# Substitutions in a nanobody against a protein adenylyltransferase

The target, a protein adenylyltransferase: MRDKYGVSQDNYCYPNSDVLKNKLNILDDATLEDAELAFTAVRYTEYSSAISSINSFNLAHLKTLHQQLFQDVFEWAGKIRTVDISKGLTRFCTCQRIEQEATKQFSRLPLLIKINSTEELITVIADIFCELNIIHPFREGNGRTQRFFFEELFFFLGLNVEWPDITKDKWVEANIQGYNGDLKPFVQILTDATS

The starting nanobody (VHH): EVQLVESGGGLVQPGGSLRLSCAASGFLFGFYFMSWVRQAPGKGLEWVSYISLAGDDTNYADSVKGRFTISRDNSKNTLYLQMNSLRAEDTASYYCARERSLEGSYSVWGQGTLVTVSS

In silico complex, binder last:
């Protein structure tokens, strides 16, 4: 089931509706979710990484991956959100601060090549992942785009990733726990997912 | 265990100087943004200073700008705060903190070191 965000202002939805405006003119959230999954799956398989430098893993690249995945579904694919959003008790980064905070987190990535221990590498990546999840740069599609970004990053670093088949709620809970100082559940997810 | 341990606090007269240290252990110190935060008696938390990963970008609260200098030595896993021209209003417990993306939020805290500025 699609997670919904609480927002203070929201021109992303159809009038009097929680359904996101979309290129498919779908007005039913369950139908939109099914279409989104189908279209993003195709765009995922069409992607071929051309990254040759750790420095290319940045906010511009994250935006490129979001556009890659969501270009058939949302007009705003690849664009940082212009509204503030929250989920439950978790408030995400204010939209005016997204670029600044994301740039800070991405500046940590080039340093990863200095880490010799896989355990320490995964721990630092897990921390960055949780920070980016709290930044939450897009109106929707953050989870899929972040996993895509980090799958590519892991592969660049010489590791393969196979994401676990766990519920969205369990995935979100692990990220929130990691952000709140208990990184161990999310480190375990990443450890189990990498080889 | 992830730990931050502050030291160097004490009693100092107005106009004096102190240097605070924060020893980090249990994590890759050079991969994390760091801040100093203080809490005056009976008051809320006040951000004091921020430092980038390499120490080449720093920022300060207006109340301490020009008097305090943040630095780090990643080879020693240590964060520093040089405090000059101390004033009575600088009296507080000073905490070393690991920064988070949300303003005013920190993932790991030290126990704090008390600085008292009094004649």
């Amino acid at each position: 089931m699609r997670d919904k965000y609480g927002v203070s202002q929201d021109n992303y939805c159809y009038p009097n509706s929680d359904v996101l405006k979309n290129k498919l003119n779908i007005l039913d959230d369950a139908t939109l979710e099914d279409a989104e999954l189908a279209f993003t799956a195709v765009r995922y398989t069409e992607y071929s990484s051309a990254i040759s430098s750790i420095n290319s893993f940045n906010l511009a690249h994250l935006k490129t991956l979001h556009q890659q995945l969501f270009q058939d579904v949302f007009e705003w694919a690849g664009k940082i959100r212009t509204v503030d959003i929250s989920k439950g008790l978790t408030r995400f980064c204010t939209c005016q601060r997204i670029e600044q905070e994301a740039t800070k987190q991405f500046s940590r990535l080039p340093l990863l090549i200095k880490i010799n221990s896989t355990e320490e590498l995964i721990t630092v990546i897990a921390d960055i992942f949780c920070e980016l999840n709290i930044i939450h740069p897009f109106r929707e599609g953050n989870g899929r785009t972040q996993r895509f970004f980090f799958e590519e990053l892991f592969f660049f670093l010489g590791l393969n990733v196979e994401w676990p088949d766990i519920t969205k709620d369990k995935w979100v809970e692990a990220n929130i726990q990691g952000y709140n100082g208990d990184l161990k559940p999310f480190v375990q997810i990443l450890t189990d997912a990498t080889s | 265990e992830v730990q931050l341990v502050e030291s160097g606090g004490g009693l100092v007269q107005p106009g004096g100087s102190l240097r605070l240290s924060c020893a980090a252990s249990g994590f890759l110190f050079g991969f994390y943004f760091m801040s100093w935060v203080r809490q005056a008696p009976g008051k809320g938390l006040e951000w004091v200073s921020y430092i980038s990963l390499a120490g080449d970008d720093t920022n300060y609260a207006d109340s301490v700008k020009g008097r305090f200098t943040i630095s780090r030595d990643n080879s020693k896993n240590t964060l520093y705060l040089q405090m000059n021209s101390l004033r009575a209003e600088d009296t507080a417990s000073y905490y070393c903190a690991r920064e988070r993306s949300l303003e005013g939020s920190y993932s790991v805290w030290g126990q704090g070191t008390l600085v008292t500025v009094s004649s």

Numbering runs sequentially along each chain, not by an antibody scheme. All structures and binding changes here are computed, and none has been confirmed by measurement.

The site is mostly helical. The nanobody's CDR1 lies against a hydrophobic patch around target L111, I115 and V124, while CDR1 and CDR2 both rest on target K104 and R108. CDR3 meets the target's acidic D127 and E131 and reaches a second nonpolar surface around C93, I134 and Y179. The starting design is our first running best.

## L28->P/L102->F

With L28->P/L102->F, the predicted hold on the target is far looser. Binder L28 originally touches target I115 and E120, while L102 sits against target F92, C93, I134 and Y179. The variant has no reliable pose. Proline may distort CDR1, or the ring may fit poorly, but the pair cannot separate these effects.

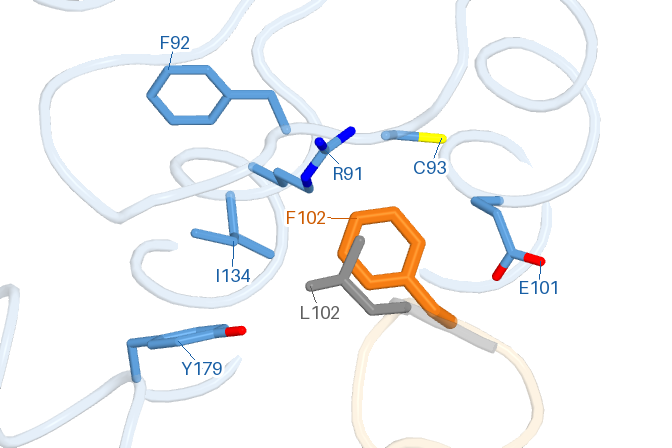
L102->F beside target F92, C93, I134 and Y179, with the old side chain gray, the new one orange and target residues blue. Throughout, dashed lines are the polar contacts of just the one model drawn; the description keeps to bonds found in a majority of the models.

## Y32->E/S101->R

Y32->E/S101->R amounts to a large predicted setback. Binder Y32 lies against target R108 and D127, and S101 hydrogen-bonds to target Q105 and E131. No dependable complex emerges for the variant. Either substitution could bring like charges together: glutamate near target D127, or the long arginine near target R97. Arginine may also simply be too large.

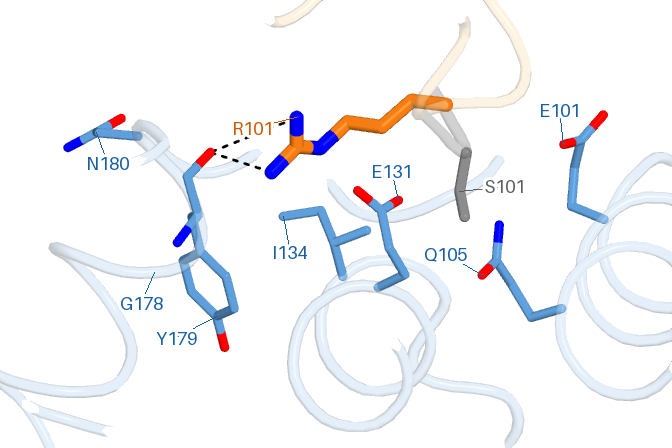
S101->R among target E101, Q105, E131 and Y179.

## L102->E

As a variant of the running best, L102->E is modelled as a much weaker binder. It cannot be placed with confidence, and here a single substitution is responsible. The leucine covers target F92, C93, I134 and Y179, a surface that probably offers a carboxylate little in return for shedding its water.

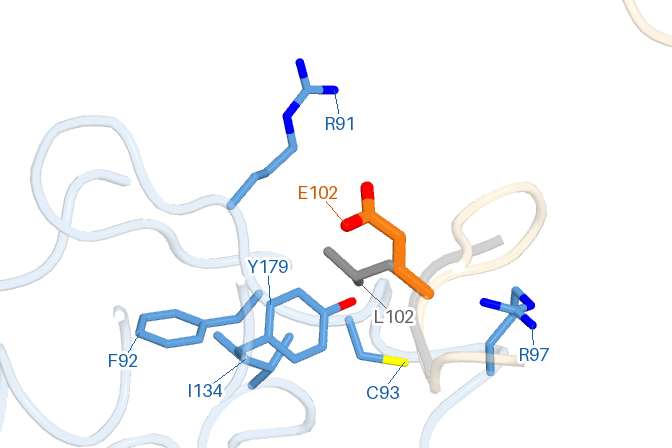
L102->E near target F92, C93, I134 and Y179.

## E99->R

The E99->R variant is expected to gain affinity. Binder E99 forms a salt bridge with target K104, whereas the arginine pairs with target E101, against which binder S101 now also packs. The new charge sits close to target R97 and K104, so the gains apparently outweigh some repulsion. E99->R is carried forward into the running best.

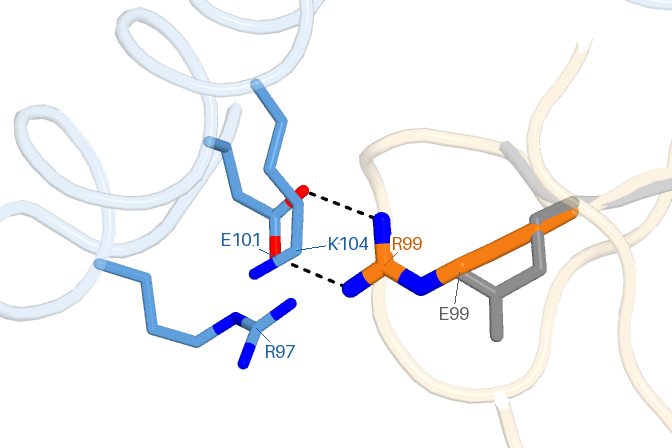
E99->R with target R97, E101 and K104.

## S101->G

Making S101->G leaves the computed hold far looser. In the running best, the serine hydrogen-bonds to target Q105 and E131, touches target E101 and I135, and makes backbone hydrogen bonds to target R97 and E131. Glycine keeps only the backbone bond to E131.

The losses spread: binder Y50 leaves target K104, R98 loses its salt bridge to target D127, and L102 its backbone bond to target Y179. I infer that the serine helps set the whole loop in place.

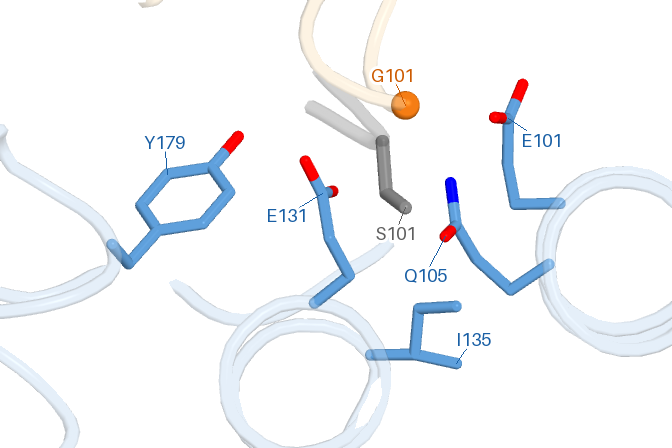
S101->G with target E101, Q105, E131 and I135.

## F31->D

For F31->D, the prediction is a major setback. Binder F31 rests on target L111, I115 and V124, with a backbone hydrogen bond to target R108. The aspartate variant yields no trustworthy pose, presumably because a short, charged side chain cannot cover this greasy patch.

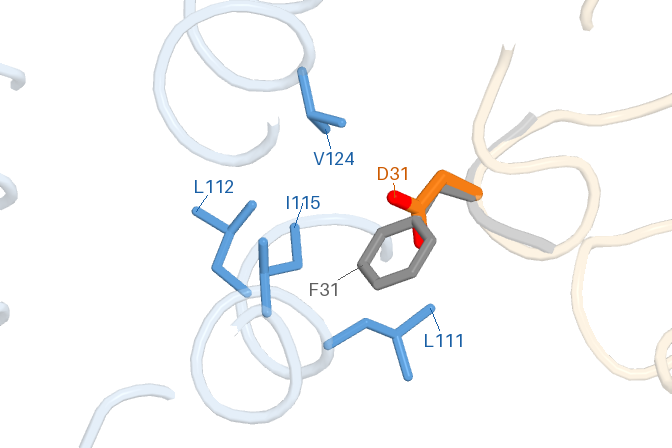
F31->D, laid onto the earlier design's pose, beside target L111, I115 and V124.

## L102->S

Against the running best, L102->S is predicted to bind much more weakly. The leucine contacts target C93, I134 and Y179, and with serine the binding pose becomes uncertain. Serine is neutral, so charge alone does not explain this position's sensitivity. Lost nonpolar contact is a likely factor for both serine and glutamate.

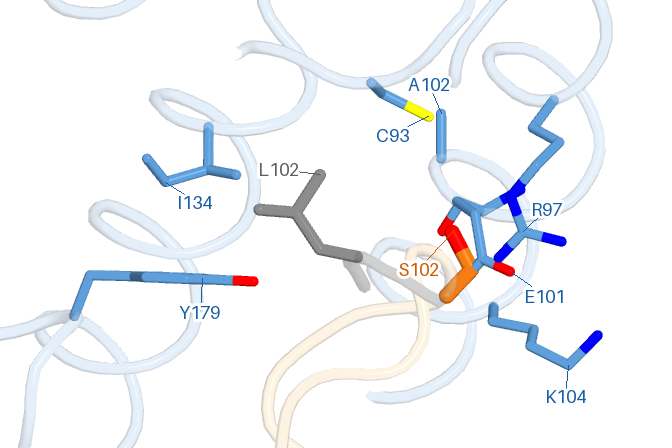
L102->S, laid onto the earlier design's pose, near target C93, I134 and Y179.

## L102->F

The L102->F variant is expected to lose a great deal of affinity. The ring still touches target C93 and I134, but gives up both the packing and the backbone bond with target Y179. Binder R100 gains a hydrogen bond to the backbone of target G178, while R98 loses its bridge to target D127 and S101 its bonds to target R97 and Q105. Hydrophobicity seems insufficient here without leucine's shape.

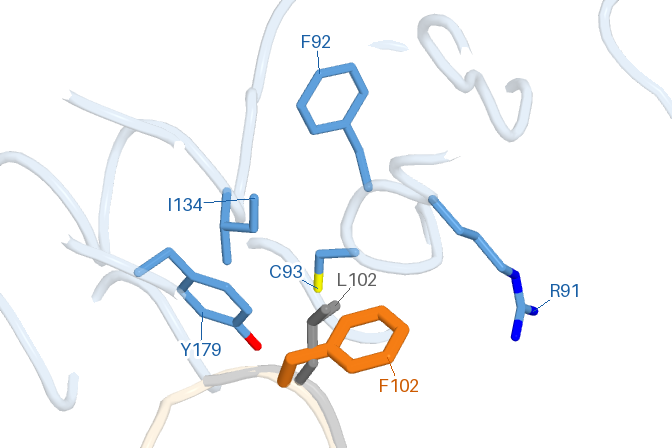
L102->F among target F92, C93, I134 and Y179.

## F31->L/E103->P

With F31->L/E103->P, the modelled hold is tighter. Leucine preserves the phenylalanine's contacts with target L111, I115 and V124 and its backbone bond to target R108. Proline settles against target R97, which the glutamate only grazes in the running best. Binder R100 gains a bond to the backbone of target G178, and S101 loses its bond to target Q105.

Proline may stiffen CDR3 in a useful conformation, but neither substitution is tested alone, so neither can take the credit. Both are carried forward alongside E99->R.

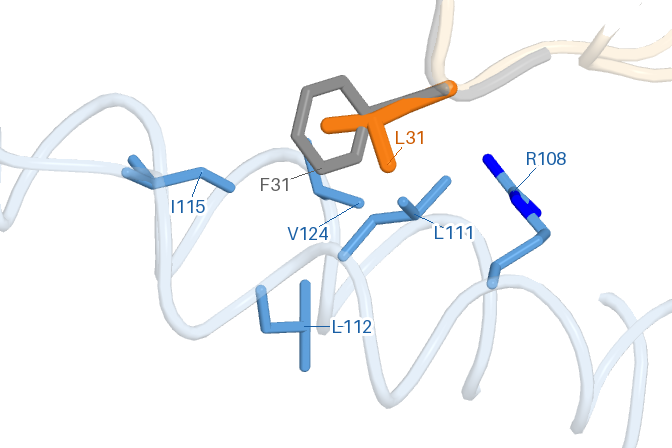
F31->L beside target R108, L111, I115 and V124.

## S101->G/L102->S

S101->G/L102->S comes out as a severe predicted setback. It removes the hydroxyl that bonds to target E131 and the leucine that covers target C93, I134 and Y179, leaving no credible pose. Each substitution is already unfavorable alone in the previous running best, and L31 and P103 do not rescue the pair.

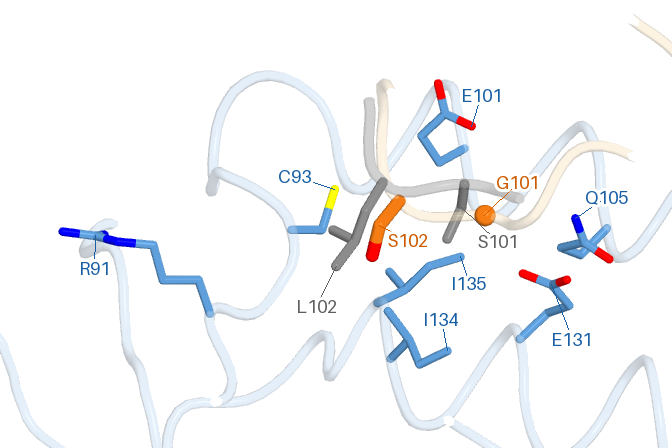
S101->G/L102->S with target C93, E131, I134 and I135.

## L53->E/S101->W

As a variant of the running best, L53->E/S101->W is computed to be a far weaker binder. Binder L53 leans on target R108, and S101 fits among target E101, E131 and I135. The new contacts cannot be read reliably. I suspect tryptophan crowds the serine's space, although the glutamate may contribute.

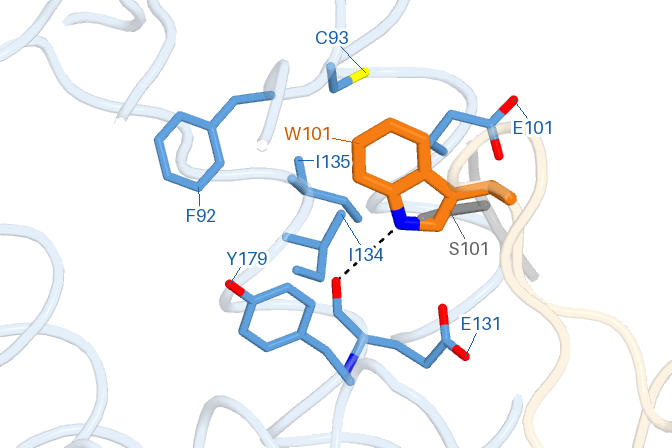
S101->W among target E101, E131, I135 and Y179.

## F33->D

The F33->D variant is predicted to lose affinity heavily. Binder F33 lies along target K104 and R108, whereas aspartate only brushes K104. Binder L53 shifts from target R108 to L111, Y50 leaves target K104, and R98 loses its bridge to target D127. An acid might seem to suit these basic neighbors, but their long aliphatic stems apparently favor a broad packing surface.

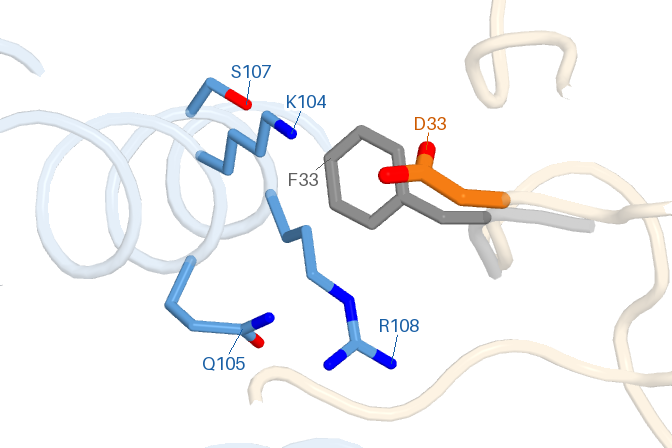
F33->D beside target K104, Q105 and R108.

## L28->T/L31->F

L28->T/L31->F loosens the predicted hold. Binder L28 touches target I115 and E120; threonine keeps E120 and adds a hydrogen bond to it, but loses I115. The restored F31 retains the leucine's contacts and adds target L112. Extra contacts thus need not help, though the pair leaves open which substitution carries the cost.

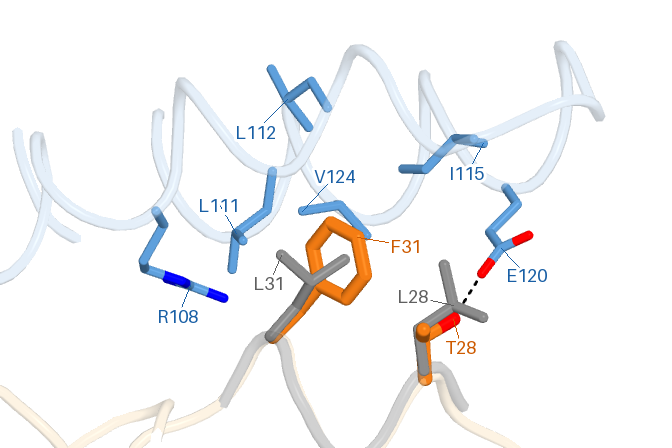
L28->T/L31->F with target L111, L112, I115 and E120.

## F33->G

The computed verdict on F33->G is a large setback. Glycine removes the ring from target K104 and R108, and no well-defined pose remains. Since both glycine and aspartate fare badly, loss of the ring's packing is the simplest shared explanation.

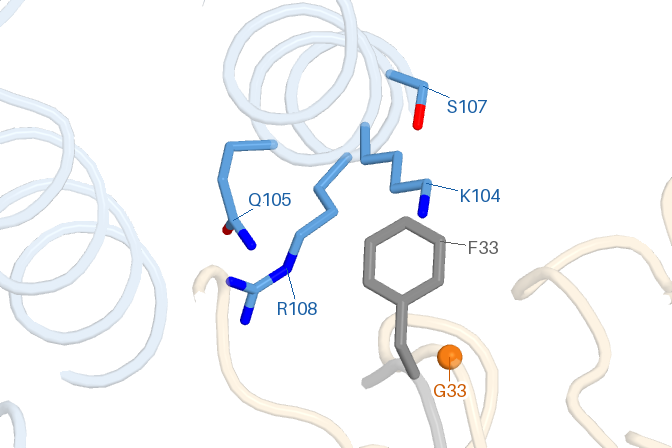
F33->G beside target K104, S107 and R108.

## Y32->I/S105->L

Relative to the running best, Y32->I/S105->L is modelled to bind far more weakly. Binder Y32 packs against target R108 and D127, which isoleucine scarcely reaches. Binder position 105 only skims target Y179 with either side chain, and binder S101 loses its backbone bond to target R97. The contacts point toward the missing tyrosine, without isolating it.

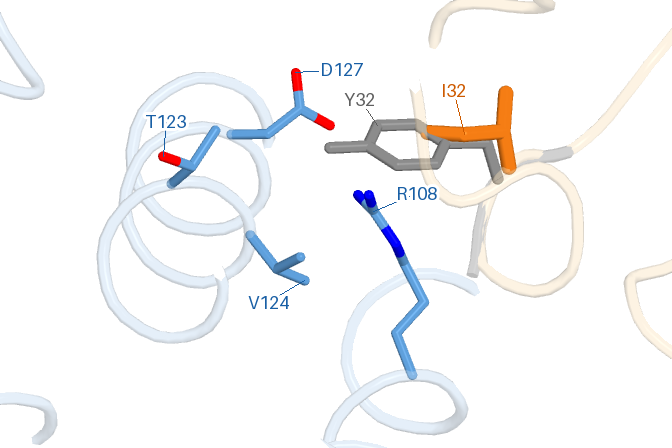
Y32->I near target R108, V124 and D127.

## L102->F with L31 and P103 in place

The L102->F variant is again expected to lose much affinity. This time the ring keeps the packing and backbone bond with target Y179 and reaches target R91, but abandons C93 and I134. In neither background does phenylalanine span the surface that leucine covers, which suggests a mismatch of shape.

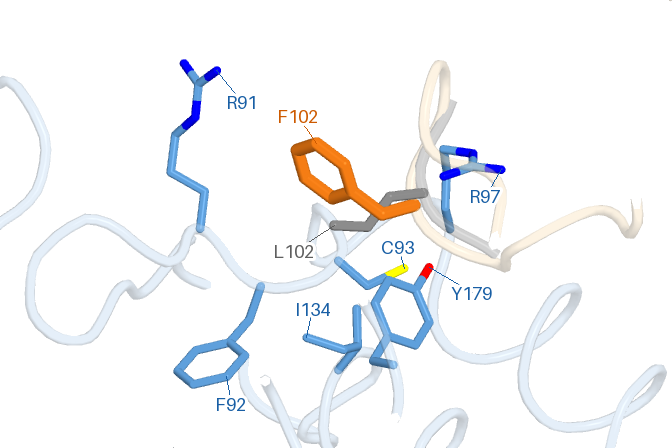
L102->F with target R91, C93, I134 and Y179.

## What this target wants from a binder

The best design overall is F31->L/E99->R/E103->P, predicted to bind far better than the start, with a confidently modelled interface.

Its sequence: EVQLVESGGGLVQPGGSLRLSCAASGFLFGLYFMSWVRQAPGKGLEWVSYISLAGDDTNYADSVKGRFTISRDNSKNTLYLQMNSLRAEDTASYYCARRRSLPGSYSVWGQGTLVTVSS

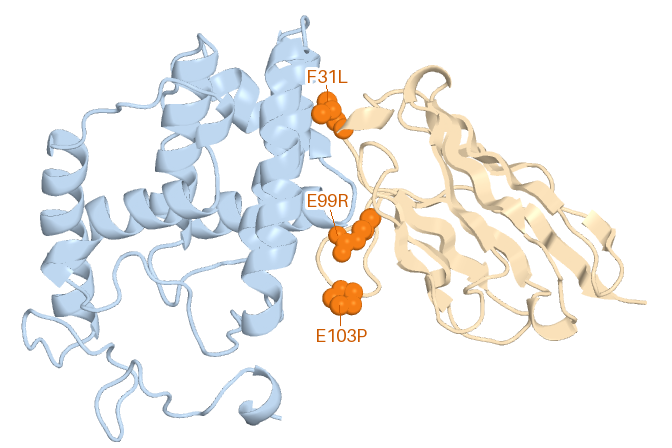
The whole final complex, with the target pale blue, the binder pale orange and the side chains of F31->L/E99->R/E103->P as orange spheres.

In CDR3, the predictions favor a small hydrogen-bonding serine at binder position 101, facing target E131, and a leucine at 102 spanning target C93, I134 and Y179. Binder arginines meet the nearby acids: R98 pairs with target D127, R99 with target E101, and R100 with target D127 and E131. Of these, only R99 is tested by substitution. Proline at 103, against target R97, is favored in combination with leucine at 31.

In CDR1, the predictions favor nonpolar side chains at 28 and 31 over the patch around target I115, and aromatic rings at 32 and 33 along target R108, with F33 also covering target K104.

They argue against acids at binder positions 31, 33 and 102, glycine at 33 or 101, and serine or phenylalanine at 102. Bulky residues at 101 also look unfavorable, although that evidence comes only from paired substitutions.